Designing a nanobody against a stress-response A/B barrel protein

The target is a stress-response A/B barrel domain-containing protein from an unclassified member of the Parcubacteria group: MIIHVALFKWRSEAAPATIEKLINDIRGLKNKIPQIVDIYVGENFSKWAKEYTHAVVVTTRSREDLDAYRAHSDHKPIADLCDSLEADSIGFDFES

The starting binder is a nanobody: EVQLVESGGGLVQAGGSLRLSCVASGIIIRNDVMAWYRQPPGNERDWVATINENLPVYADSVKGRFTVSRDNAKNTLYLQMNSLEPEDTATYYCWDYQNDIWGQGTLVTVSS

Here is the predicted structure of the unmutated complex.
């Protein structure tokens, strides 16, 4: 199982409603991208996350399926928006 | 009915300039996250620029040459393209994220 993790700190100019829509659209990718085994998206409630406020966790069966997820036509505009709206992010991929 | 209509494309010599327009009808784009994408012939659609309120963000390939802006009175998004190169040849699309609406595109051809 491949575990793809992204942690986000958003730009202060990004409106809370825009971030809420983005987070919901990321959750909706489960229904559009068959390579997703599971997807978890949420706001941090821990004091240990520094300034990162949101996490996305995607699981796939293989690295090939993760690559297909990243390249998917429903994912690419979402990923571009994340890049445009983030002040910082951390990506972390591992096998479990 | 909600529509985005791009215009301003055409044939231009390398080193030239064009300004693209994206006119919105049926919605107010004033505070929307808006983006420009381009699709080179035979290739996938690539991100060009995003405008989020007053903050534009650009793809590395266009930084310093392209400028995105918005005229709220005209409900129009612009892309000023300077120092055009043959690699900028593509159909250019605007996108409104909040409404999930794409324009039909305007063709830009840059000849050497």
């Amino acid at each position: 199982m491949i575990i793809h993790v992204a942690l986000f700190k958003w730009r202060s100019e990004a409106a809370p409603a825009t971030i809420e829509k983005l987070i919901n659209d990321i959750r909706g990718l489960k229904n559009k991208i068959p390579q997703i085994v599971d997807i978890y998206v949420g706001e941090n409630f821990s004091k240990w996350a520094k300034e990162y406020t949101h996490a996305v966790v995607v699981t796939t069966r293989s690295r090939e399926d993760l690559d297909a997820y990243r390249a998917h036509s429903d994912h690419k505009p979402i990923a571009d928006l994340c890049d445009s709206l983030e002040a910082d992010s951390i990506g972390f991929d591992f096998e479990s | 009915e909600v529509q985005l209509v791009e215009s301003g494309g055409g044939l231009v010599q390398a080193g030239g300039s064009l300004r693209l327009s994206c006119v919105a009808s049926g919605i107010i784009i004033r505070n929307d996250v808006m983006a420009w994408y381009r699709q080179p012939p035979g290739n996938e659609r690539d991100w060009v620029a995003t405008i989020n309120e007053n903050l534009p963000v650009y793809a590395d390939s266009v930084k310093g040459r392209f400028t995105v802006s918005r005229d709220n009175a005209k409900n129009t998004l612009y892309l000023q393209m300077n120092s055009l190169e043959p690699e900028d040849t593509a159909t250019y699309y605007c996108w409104d994220y909040q409404n999930d609406i794409w324009g039909q595109g305007t063709l830009v051809t840059v000849s050497s």

The site is mostly helical. On the target, it spans Thr18 to Asp25 and Pro77 to Leu85, along with Arg11 on a strand and the loop around Glu13. Residues are numbered sequentially along each chain, not by an antibody scheme. All structures and outcomes here are computed predictions, and none is measured in a laboratory. Each step edits the current lead, the best binder so far, and is compared with it.

1. The binder's Val33 in CDR1 grazes target Thr18 and Leu81, and its Asn52 in CDR2 rests against target Leu85. What would you expect from V33T/N52E? Expect stronger binding, probably, so both edits carry forward. Glu52 keeps the Leu85 contact, reaches target Ala14, and hydrogen-bonds to target Thr18 and the Ala15 backbone. A carboxylate plausibly suits these hydrogen-bond donors, though the step does not separate the two edits.

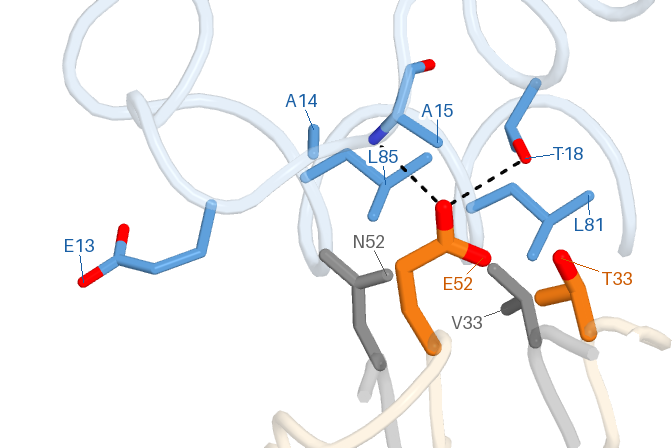
V33T/N52E is shown near target Ala14, Ala15, Thr18, Leu81 and Leu85, with old side chains gray, new ones orange and target residues blue. Only one of the repeated predictions is pictured each time, with dashes for its possible hydrogen bonds; a bond that most other predictions lack is treated as absent in the text.

2. The binder's Leu55 in CDR2 lies against target Arg11 and Glu13, while its Trp95 in CDR3 covers target Pro77 and Leu81. What does L55Y/W95V do to the interaction? It loosens the predicted interaction greatly, leaving no reliable binding geometry. Valine may be too small to cover that nonpolar patch, but either edit could be responsible.

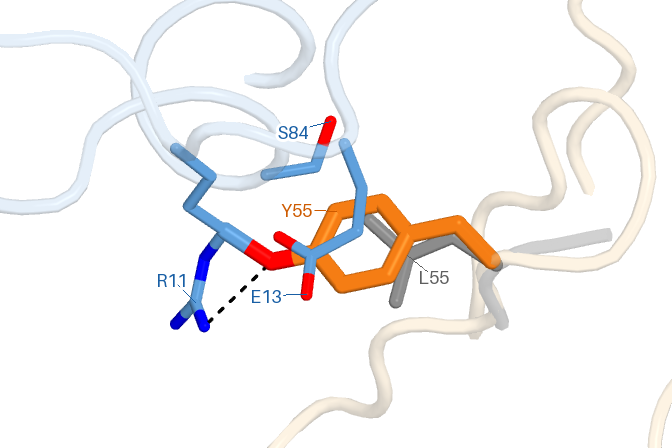
L55Y is shown beside target Arg11, Glu13 and Ser84.

3. Say we engineer E52M/Y97R/Q98A into the binder. Glu52 bonds to target Ala15 and Thr18. In CDR3, Tyr97 contacts target Lys21, Leu22, Asp25 and Leu81, and Gln98 brushes target Thr18 and Lys21. Gain, loss, or no real change? A large predicted loss, with no dependable placement of the binder. Removing hydrogen-bonding groups from two loops at once may explain it.

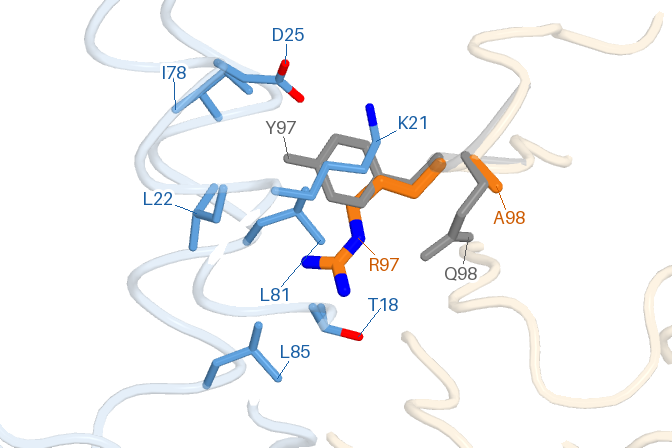
Y97R/Q98A is overlaid on the current lead's pose near target Thr18, Lys21, Leu22, Asp25 and Leu81.

4. The binder's Leu55 meets target Arg11 and Glu13, and its Tyr97 hydrogen-bonds to target Asp25 and the Leu22 backbone. Does L55E/Y97E compromise recognition? Yes, predicted recognition suffers severely, and the new contacts cannot be assigned. Each glutamate would sit near an acidic target residue, so repulsion could add to the cost of lost packing.

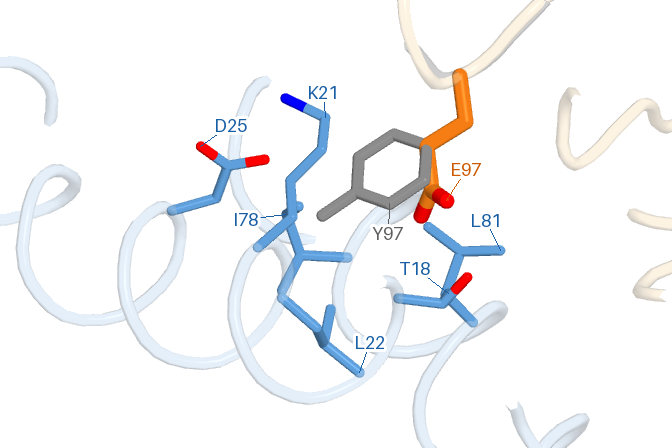
Y97E is overlaid on the current lead's pose near target Lys21, Leu22, Asp25 and Leu81.

5. The binder's Tyr97 ring sits among target Lys21, Leu22, Asp25 and Leu81. What would you expect from Y97K alone? Expect much weaker binding, with no convincing complex modelled. Lysine could in principle pair with target Asp25, but a flexible, charged chain apparently cannot replace the ring and its hydroxyl.

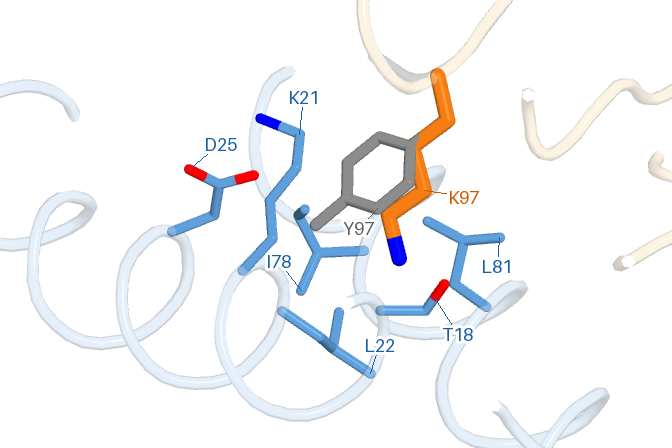
Y97K is superimposed on the current lead's pose beside target Lys21, Leu22, Asp25 and Leu81.

6. The binder's Asn31 in CDR1 and Asp100 in CDR3 make no lasting contact, while its Glu52 bonds to target Ala15 and Thr18. What does N31G/E52Y/D100N do to the interaction? It loosens it, in the prediction. Tyr52 hydrogen-bonds to the backbone of target Glu13 and Ala15 but no longer engages Thr18. That lost bond is a plausible cause, although the other edits may contribute.

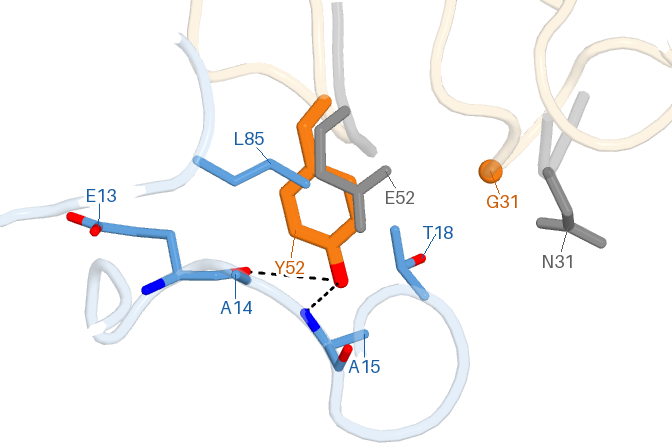
N31G/E52Y is shown with target Glu13, Ala14, Ala15, Thr18 and Leu85.

7. Say we make Y97D, replacing the binder tyrosine that bonds to target Leu22 and Asp25. Gain, loss, or no real change? A large computed loss, and the binder's position becomes uncertain. Aspartate is probably too short and polar to pack against the target's Leu22 and Leu81, and it would bring a like charge toward Asp25.

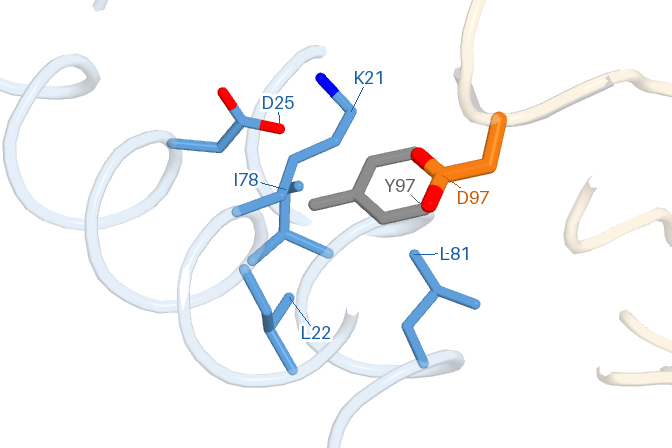
Y97D is overlaid on the current lead's pose among target Lys21, Leu22, Asp25, Ile78 and Leu81.

8. The binder's Glu52 bonds to target Ala15 and Thr18, its Glu53 skims target Ala15, and its Gln98 lightly meets target Thr18 and Lys21. Does E52D/E53G/Q98N compromise recognition? No, predicted recognition improves, and this becomes the current lead. Asp52 keeps both hydrogen bonds, Gly53 has no persistent contact, and Asn98 just reaches target Lys21. The binder's Thr33 now presses against target Thr18 and hydrogen-bonds to it. A shorter acid beside a flexible glycine may let the loops settle closer, but no single edit can take the credit.

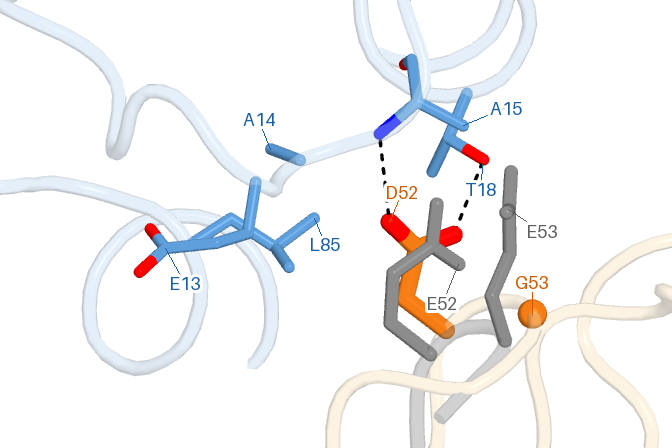
E52D/E53G is shown near target Glu13, Ala14, Ala15, Thr18 and Leu85.

9. The binder's Thr33 bonds to target Thr18, its Trp95 covers target Pro77 and Leu81, and its Asn98 grazes target Lys21. What would you expect from T33S/W95I/N98D? Expect far weaker binding, with no trustworthy arrangement of the pair. As in step 2, losing the broad tryptophan ring is a suspect, but other edits again accompany it.

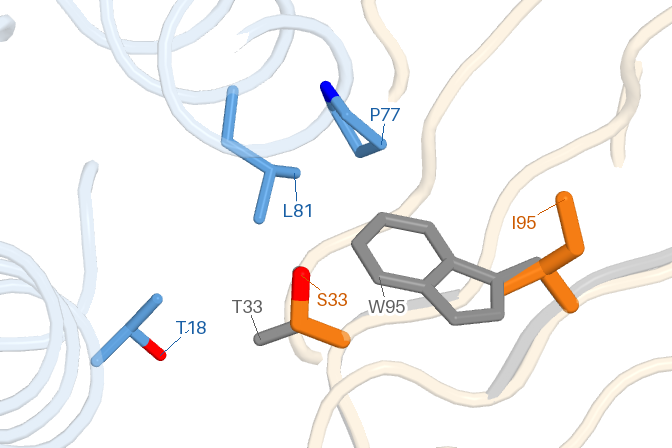
T33S/W95I is overlaid on the current lead's pose near target Thr18, Pro77 and Leu81.

10. The binder's Asp52 bonds to target Ala15 and Thr18 and touches Leu85. What does D52Y do to the interaction? It loosens the modelled interaction. Tyr52 contacts target Glu13, Ala14, Ser84 and Leu85 and bonds to the Ser84 backbone. As in step 6, new contacts seem not to repay losing the bond to target Thr18.

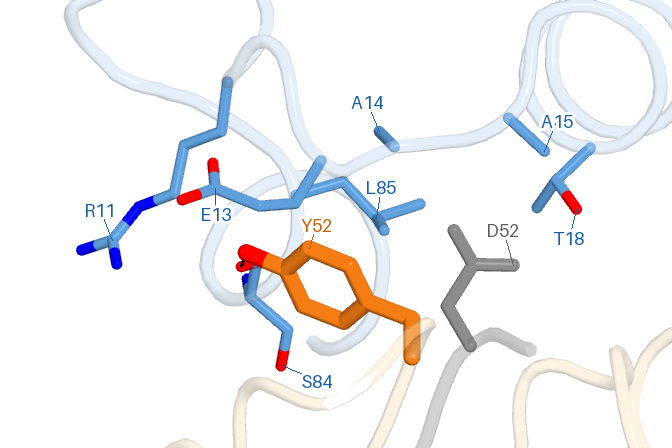
D52Y is shown with target Glu13, Ala14, Ala15, Thr18, Ser84 and Leu85.

11. Say we introduce T33K/D52L/V57Y. The binder's Thr33 and Asp52 both bond to target Thr18, and its Val57 in CDR2 rests against target Ser84. Gain, loss, or no real change? A large predicted loss, without a reliable complex to inspect. Disrupted bonding to target Thr18 and crowding from larger side chains are both possible causes.

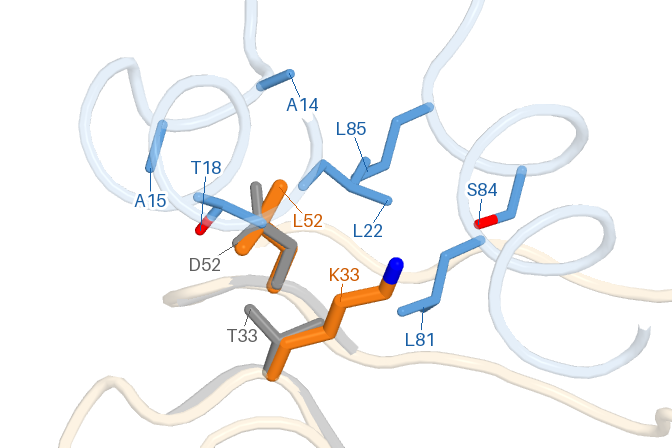
T33K/D52L is superimposed on the current lead's pose beside target Ala15, Thr18, Leu81 and Leu85.

12. The binder's Leu55 touches target Glu13, and its Asn98 brushes target Lys21. Its Tyr97 now meets target Ile78 as well as Lys21, Leu22, Asp25 and Leu81. Does L55I/Y97H/N98Y compromise recognition? Yes, predicted recognition falls sharply, and no clear binding mode emerges. Histidine may lack tyrosine's reach, though its effect is not isolated.

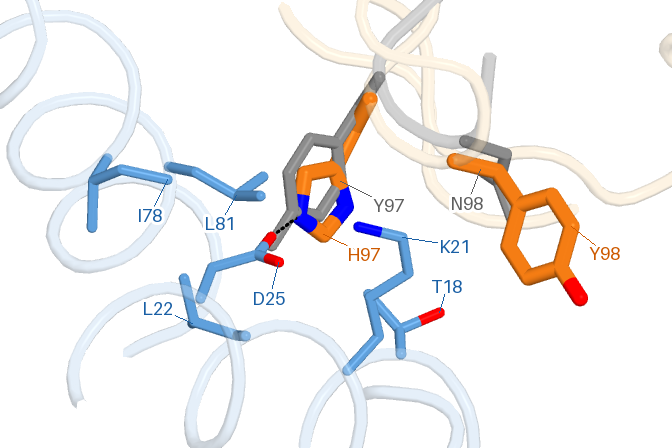
Y97H/N98Y is shown near target Thr18, Lys21, Leu22, Asp25, Ile78 and Leu81.

13. The binder's Pro56 in CDR2 has no consistent contact with the target. What would you expect from P56L? Expect stronger binding, probably, and the edit joins the current lead. Leu56 makes no lasting contact either, but neighboring Leu55 gains contact with target Arg11 and Ala14, while the binder's Trp47 loses contact with target Ser84. Releasing proline's backbone constraint may help the loop fit.

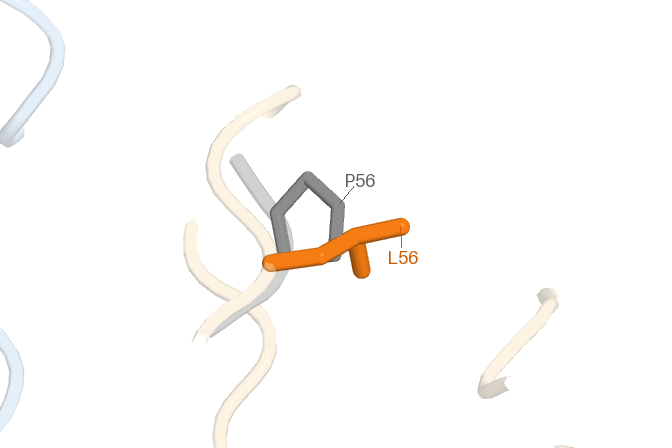
P56L is shown with no target residue close enough to draw.

14. The binder's Val57 sits against target Ser84. What does V57Q do to the interaction? It is predicted to loosen it. Gln57 keeps that contact, bonds to the Ser84 backbone and reaches target Arg11, while binder Leu55 picks up target Leu85. These added contacts do not explain the decline.

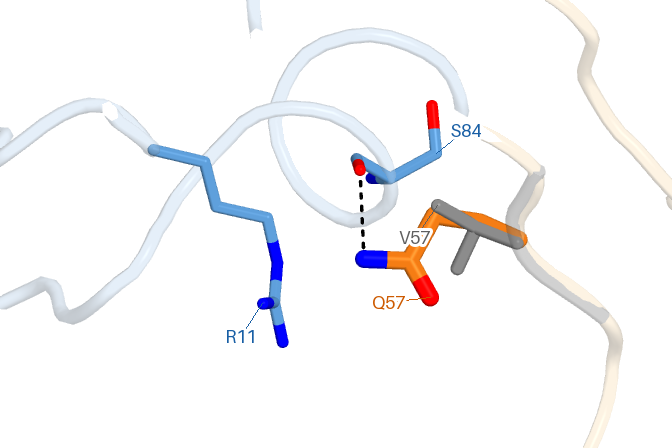
V57Q is shown beside target Arg11 and Ser84.

15. Say we make Y97I, where the binder's tyrosine lies against target Leu22, Ile78 and Leu81 and bonds to Asp25. Gain, loss, or no real change? A large predicted loss, with no settled placement on the target. Hydrophobic character alone appears insufficient, since isoleucine offers neither the flat ring nor the hydroxyl.

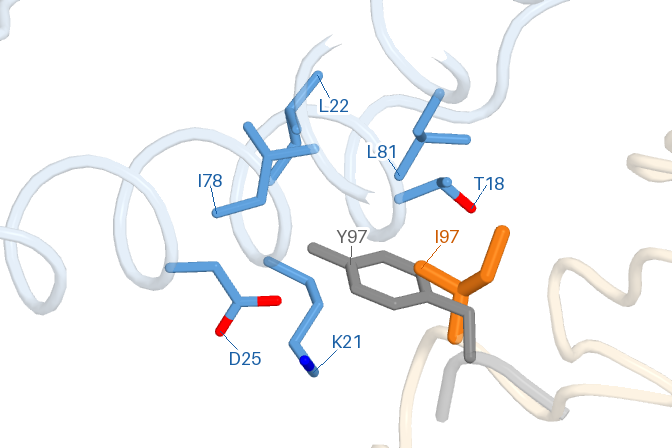
Y97I is shown among target Lys21, Leu22, Asp25, Ile78 and Leu81.

16. The binder's Val57 has target Ser84 as its partner. Does V57A compromise recognition? No, predicted recognition is about the same, and the current lead keeps valine. Ala57 still touches Ser84, so a methyl group may suffice. Elsewhere, the binder's Leu56 backbone bonds to target Arg11 and its Leu55 gains target Leu85, while its Asp52 loses Leu85 and its Tyr97 loses target Ile78.

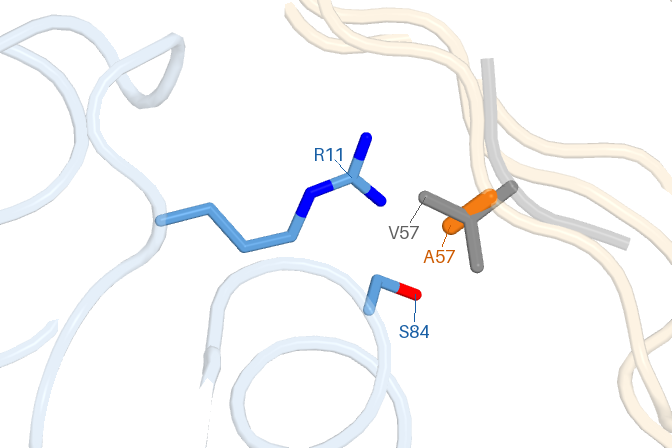
V57A is shown beside target Arg11 and Ser84.

17. The binder's Thr33 both touches and hydrogen-bonds to target Thr18. What would you expect from T33V? Expect weaker binding, likely, so threonine stays. Val33 keeps the contact without the bond, and binder Asp52 loses contact with target Leu85. Because valine and threonine are similar in shape, this single edit suggests that the hydroxyl matters.

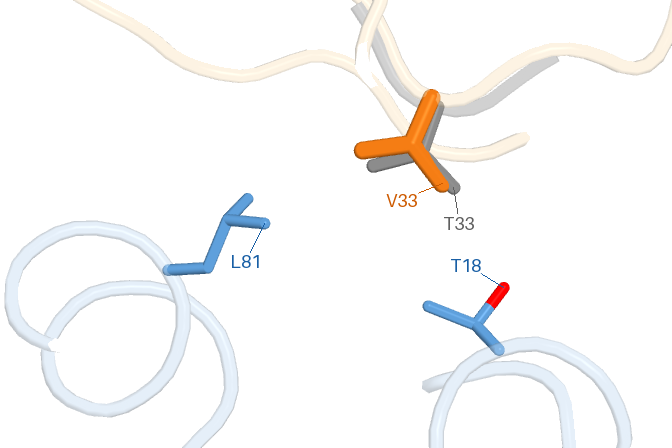
T33V is shown near target Thr18 and Leu81.

The best design overall comes from step 13, carries V33T/N52D/E53G/P56L/Q98N, and is predicted to bind far better than the start, with a confidently modelled interface: EVQLVESGGGLVQAGGSLRLSCVASGIIIRNDTMAWYRQPPGNERDWVATIDGNLLVYADSVKGRFTVSRDNAKNTLYLQMNSLEPEDTATYYCWDYNNDIWGQGTLVTVSS

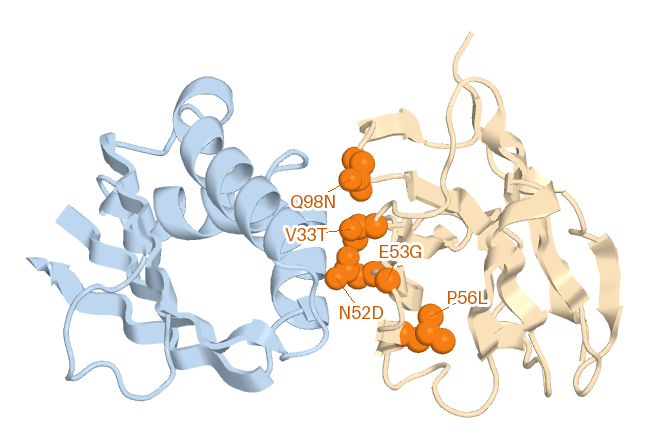
The final complex is shown with the target pale blue, the binder pale orange, and side chains that differ from the start as orange spheres.

Against this target, the predictions favor tyrosine at binder position 97, where it spans the two helical stretches and hydrogen-bonds to target Asp25 and the Leu22 backbone. They also favor keeping binder Trp95 over target Pro77 and Leu81, although it is never edited alone. Target Thr18 appears best served by short polar partners, a hydroxyl at binder position 33 and a carboxylate at 52 that also bonds to the target's Ala15 backbone.

Around this core, the predictions favor leucine over proline at binder position 56 and a small side chain, valine or alanine, at 57. Binder Leu55 covers target Arg11, Glu13 and Ala14. The binder's framework Tyr37 and Trp47 meet target Asp80, and its Thr50 bonds to target Ser84, but these three go untested. The predictions argue against charged or aliphatic replacements at binder position 97, tyrosine at 52, glutamine at 57 and valine at 33, even where the substitute makes new contacts.